Shaping a minibinder against rubrerythrin

A phenylalanine sits in a loop near the end of the target chain, a rubrerythrin from Bacillota. Beside it, helices present a stretch of nonpolar side chains bordered by charged ones, and this is the site a 65-residue minibinder is modelled to cover. All structures and outcomes here are computed predictions, plausible but untested by experiment.

Target sequence: MDYGYYDYGYYIGLVKRLEEYIQDELQDSAYYKELAKLAPTDFSKEIILGFSQDEAMHAENFQRTYYMITGRYYMPGPIEPIVISDYEDALKQRVLAETRDYKKYGEEYLMAPNKYLKDLFFNTRTVEAQHAMRISILFEED

Starting binder: MTIDLAEILRELARRGILDAEEIRDVGDVFYQLSREAEEIPLIDPDELEGITPEEVQEIVEEAEA

The two are predicted to dock like this:
């Protein structure tokens, strides 16, 4: 990793944000696994399980980036308990969360100082937007 | 097999699933997907009918009614 003195502040901040992002993506992956159990059709279940796999891949990509910067992997904390009492309300919560994540990773894309980080965040935010769109379709599958 | 973003957003508003502020936030994402559909490898642009900022605003206003 190529560091300049002005880049030091960015990378110190990025490391802390990656820890948060890794934890968030693992939590979201687990959330989607639980949500899939409540899906009313095999079509909806398969779509939601795909979201879970995508979130786990994001966590893996962020871990690889974290390792490239720090020389070690982040040790995630435990998954917070997941309780879903209403499927449609959970879909609503998820479409809004994916919308927030799209914006968050879009900001990271704009700040990123090199191609590797730009590609990482552009691809991540693009998947989040596709999740928001696909969740929105799932409301029609009842 | 066409995904119509404006119709999806309008249905969410019509059913009252999302309120007006939430419709605006999701609509912005849908608009950005519309702009980027031809440049995003994971989206087939022939299967997506996009949404405009004017359509997002109309749907927001319908959700406020």

Each mutant is compared with its parent, the best design up to that point.

1. What does L33Y do in the binder's second helix? The mutant ranks lower. Leu33 rests against the target's Ala129 and Met133. Tyrosine keeps both, reaches Thr126 and hydrogen-bonds to Gln130, while binder Ile40 loses its contact with Thr126. The larger, more polar ring may fit less comfortably despite its added contacts.

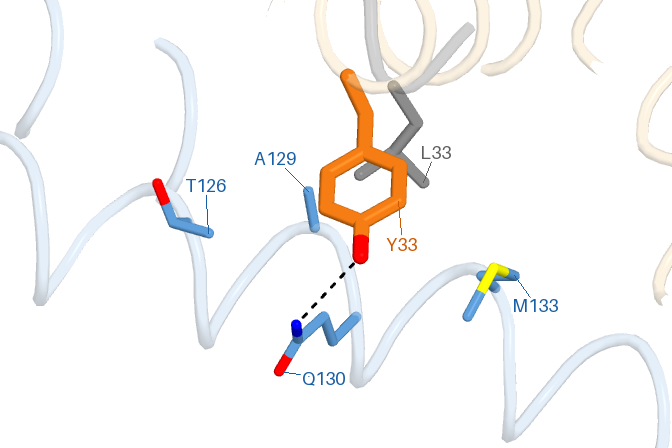
L33Y beside target Thr126, Ala129, Gln130 and Met133, with the old side chain gray, the new one orange and target residues blue. Here and below, any dashes link polar atoms that lie close in one sampled model; some don't hold up in repeat predictions, and the text doesn't count them.

2. How does I43L, in a binder loop, compare? It ranks about level with the parent, which is retained. Isoleucine lies against target Gln130, whereas leucine only grazes Met133, so this particular contact seems to matter little.

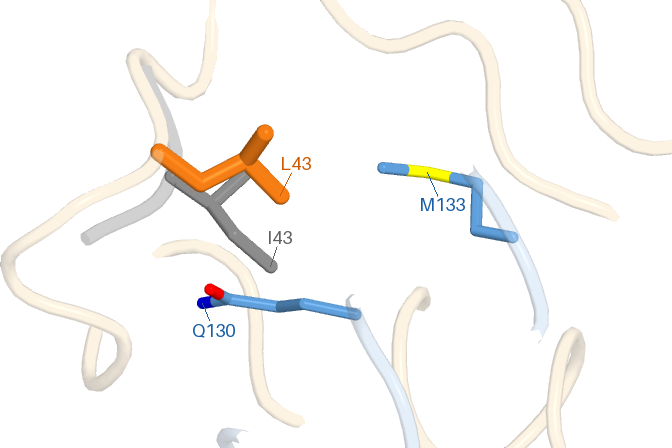
I43L with target Gln130 and Met133.

3. What follows from L18V, in the loop between the binder's first two helices? It is strongly disfavored by the calculation. Leu18 leans on target Lys92, but the mutant cannot be placed reliably on the target. Valine is shorter and branches nearer the backbone, so it may lack the reach or alter the loop.

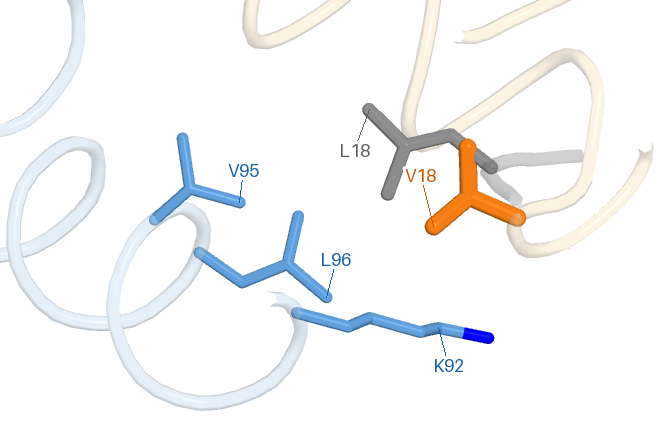
L18V overlaid on the parent's pose, near target Lys92, Val95 and Leu96.

4. What about E11R+R35A, in the first and second helices respectively? This mutant ranks higher and becomes the parent. Glu11 hardly meets target Glu140, while arginine forms a salt bridge with it, replacing like charges with opposite ones. Position 35 has no lasting target contact before or after. The bridge is a plausible explanation, but neither substitution is tested alone.

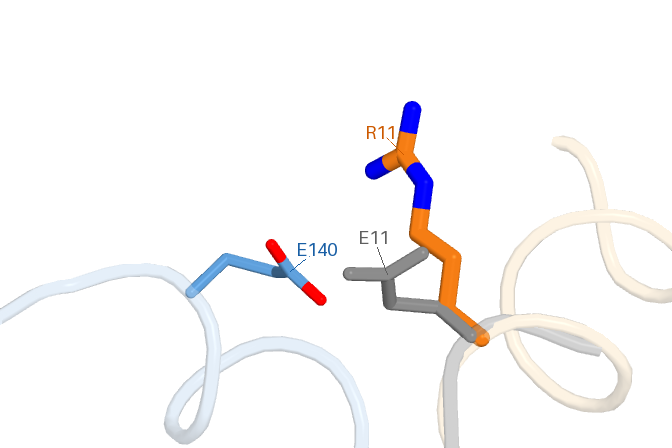
E11R with target Glu140.

5. Does L33I, an exchange of isomers in the second helix, make a difference? It is inferior by the score. Isoleucine retains target Ala129 and Met133 but gives up Gln130, which leucine touches in this parent. Branching next to the backbone may suit both the helix and this surface less well.

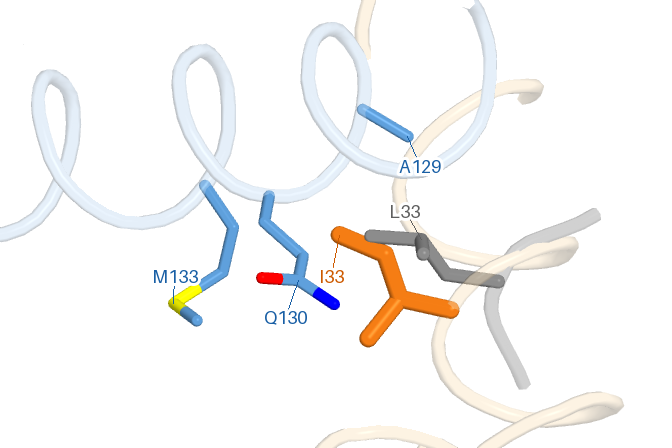
L33I with target Ala129, Gln130 and Met133.

6. Where does I17K+F30I land, changing the connecting loop and the second helix? It ranks far lower. Position 17 trades packing against target Phe139 for a backbone hydrogen bond to Lys92, and position 30 loses target Met133. Binder Ile3 also comes away from Met133 and Ile137. Lost nonpolar packing probably matters, though this pair cannot apportion the blame.

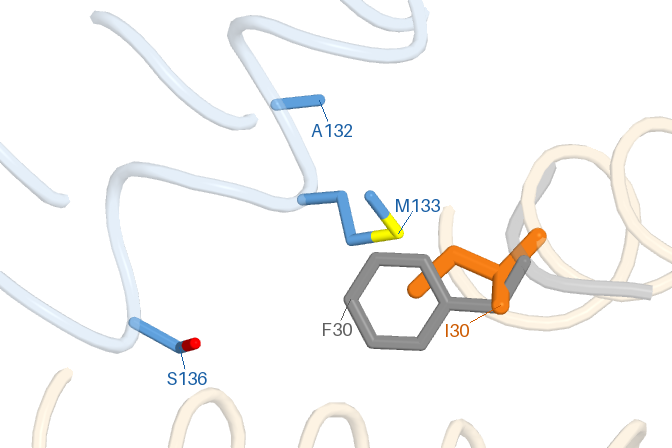
F30I with target Ala132, Met133 and Ser136.

7. And two loop substitutions, I3L+I17G? The calculation strongly disfavors them. Leu3 keeps the contacts with target Met133 and Ile137, but glycine has no side chain to lay against Phe139. Binder Leu18 and Glu22 also lose target Lys92. The contacts point toward position 17, without proving I3L harmless.

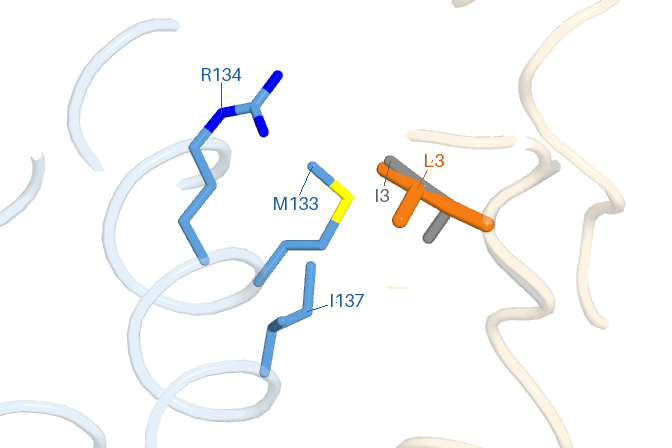
I3L with target Met133, Arg134 and Ile137.

8. What does I17K do by itself? It is computed to be highly unfavorable. Packing on target Phe139 again gives way to a backbone hydrogen bond with Lys92. The binder shifts, its Val29 leaving target Ala129 and its Leu42 leaving Gln130. This substitution thus suffices for a large drop, probably because a charged chain covers an aromatic ring less well than isoleucine does. The effect of F30I alone remains unknown.

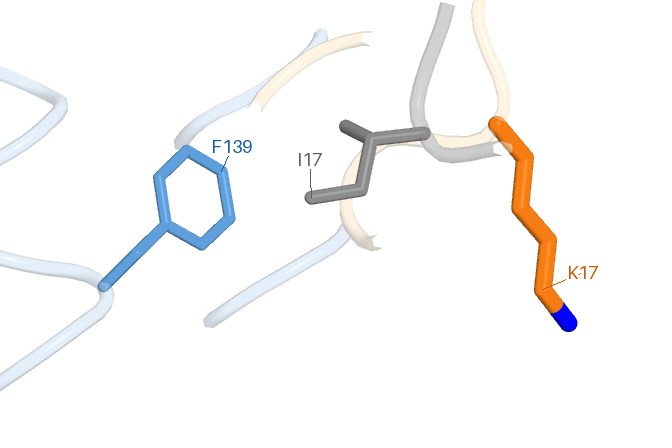
I17K with target Phe139.

9. How does R15V fare in the first helix? The mutant is far inferior by the score. Arg15 makes a salt bridge with target Glu88 and a hydrogen bond to the backbone of Phe139, whereas valine merely brushes Glu88. Arginine's length and charged tip appear to fasten this edge of the site, and valine offers neither.

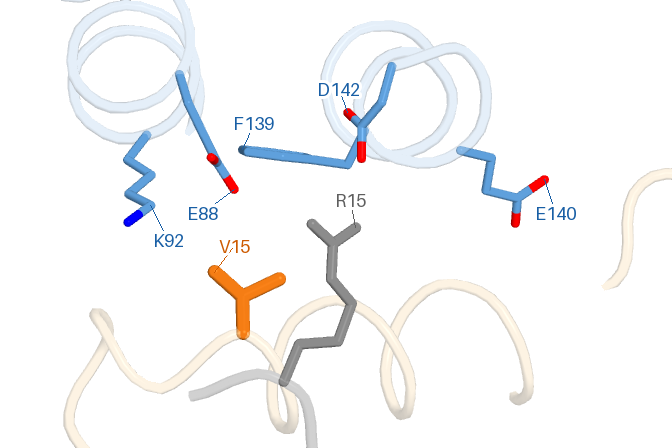
R15V with target Glu88, Lys92, Phe139, Glu140 and Asp142.

10. What happens with V29W, in the second helix? It ranks far below the parent. Val29 nestles among the target's Thr99, Tyr102 and Ala129, and with tryptophan the model finds no dependable arrangement. The space between these target helices is probably too small for a double ring.

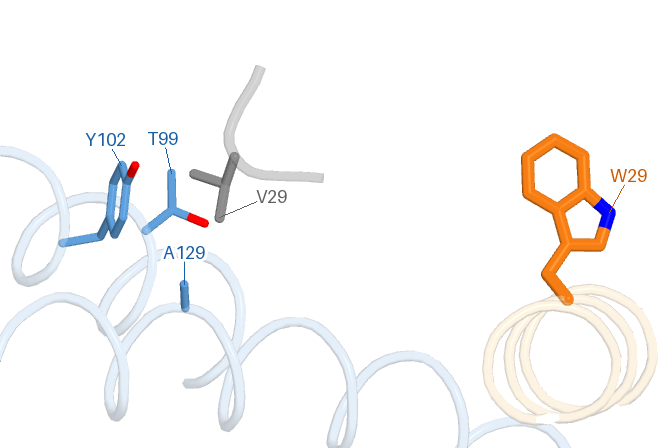
V29W overlaid on the parent's pose, near target Thr99, Tyr102 and Ala129.

11. Farther along that helix, what comes of Q32F+E36Y? The pair is heavily disfavored by the calculation. In the parent, Gln32 touches target Tyr102 and Glu36 pairs with Arg125. The mutant's placement is too uncertain to read contacts from. Added bulk or the removal of a charge could be responsible, and the two substitutions cannot be separated.

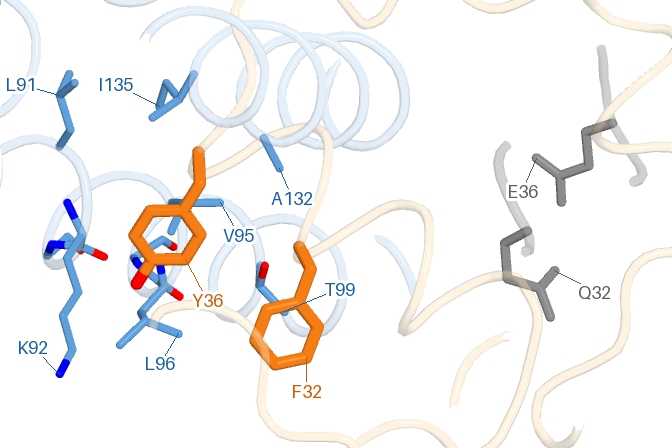
Q32F+E36Y overlaid on the parent's pose, with target residues including Lys92, Val95, Leu96 and Thr99.

12. How do the loop substitutions I17L+I43K turn out? The mutant ranks lower. Leu17 preserves the contact with target Phe139, adding packing on Glu88 and a backbone hydrogen bond to Lys92. Lys43 exchanges target Gln130 for a salt bridge with Asp54, while binder Glu22 loses its bridge to Lys92. These mixed changes do not clearly explain the decline or assign it to either substitution.

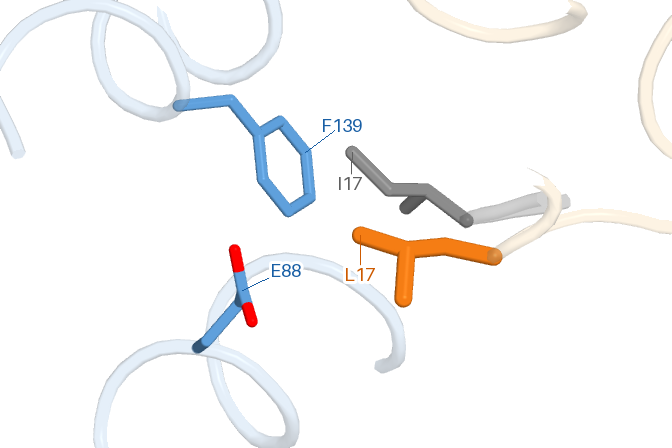
I17L with target Glu88 and Phe139.

13. What is the effect of V29N in the second helix? It is computed to be very unfavorable. Valine's fit against target Thr99, Tyr102 and Ala129 is replaced by no trustworthy binding arrangement. Asparagine is close to valine in size, so the likely difficulty is burying a polar amide. Taken with tryptophan, it suggests a position that needs to be both compact and nonpolar.

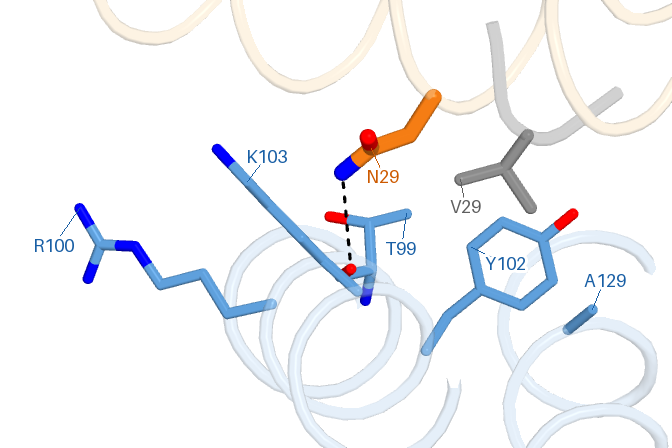
V29N with target Thr99, Arg100, Tyr102, Lys103 and Ala129.

14. Where does I8A, in the first helix, stand? It is superior by the score and is carried forward. Ile8 lies against target Ser136 and Ile137, while alanine only skims Ser136. Binder Ile3 gains target Arg134, and binder Ile17 gains packing and a backbone hydrogen bond with Lys92. Other contacts disappear, including the bridge from binder Glu22 to Lys92. A smaller side chain may let its neighbors settle, though the contacts give no clear explanation.

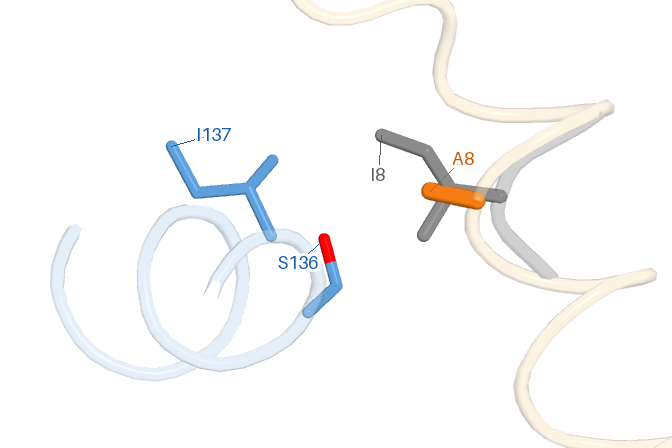
I8A with target Ser136 and Ile137.

15. What does V26L do in the second helix? The calculation favors it, making this mutant the parent. Both side chains meet target Val95, and binder Phe30 now also reaches Ser136. Leucine may fill this nonpolar spot more fully, and it generally suits a helix better than valine.

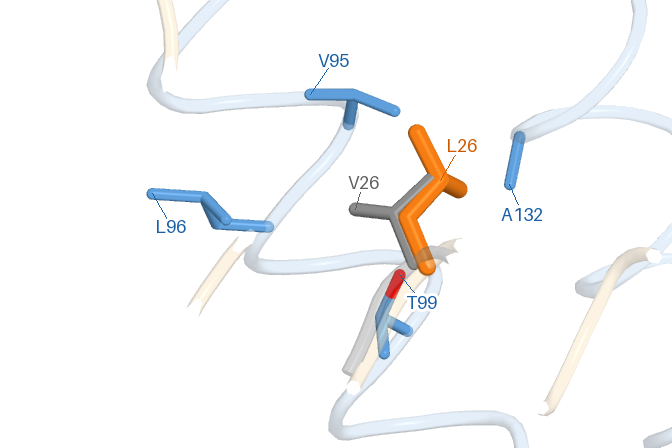
V26L with target Val95, Leu96, Thr99 and Ala132.

16. And L26Q, at the same position? It ranks far lower, so leucine stays. Leu26 rests on target Val95, but the glutamine mutant has no convincing placement. Since valine and leucine are both accommodated, the polar amide is the likely problem.

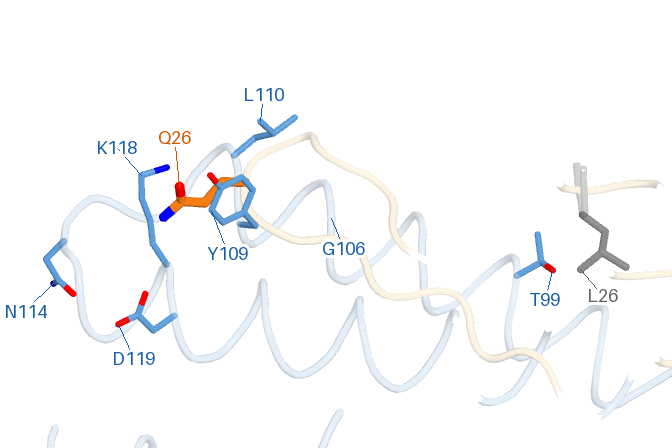
L26Q overlaid on the parent's pose, with target residues including Thr99, Gly106, Tyr109 and Leu110.

The best design overall is I8A+E11R+V26L+R35A. It ranks far higher than the starting binder, and its interface is predicted with confidence.

Final sequence: MTIDLAEALRRLARRGILDAEEIRDLGDVFYQLSAEAEEIPLIDPDELEGITPEEVQEIVEEAEA

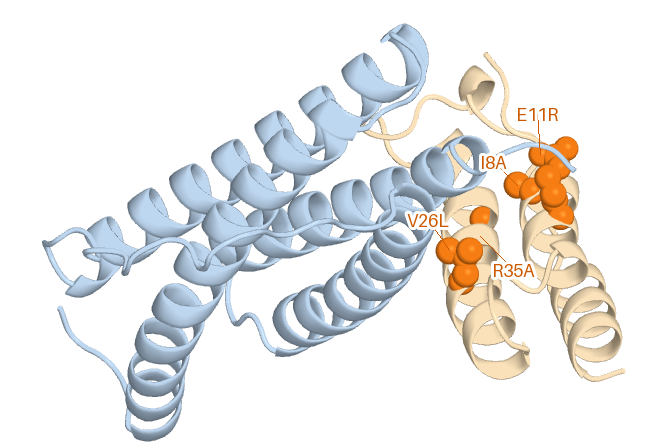
The final complex, with the target pale blue, the binder pale orange and side chains that differ from the start as orange spheres.

So what does this target want from a binder? The predictions favor a nonpolar face on the second helix, with each side chain sized to its place: Leu26 on target Val95, a compact Val29 among Thr99, Tyr102 and Ala129, and Leu33 on Ala129, Gln130 and Met133. In the connecting loop, they favor Ile17 against target Phe139 and Leu18 across Lys92, Val95 and Leu96. Binder Phe30 also covers target Met133, although its own contribution is not isolated.

At the rim, they favor a long, positive Arg15 facing target Glu88. Binder Asp25 and Glu36 keep salt bridges to target Lys103 and Arg125, but neither is tested alone. Alanine is preferred to isoleucine at binder position 8. Arg11 and Ala35 are supported only as a pair, and Arg11's bridge is not among the final contacts.

The predictions argue against polar amides at binder positions 26 and 29, large rings at 29 and 33, lysine at 17, valine at 15 or 18, and isoleucine at 33. On this surface, they appear to reward a well-fitted side chain more than an extra contact.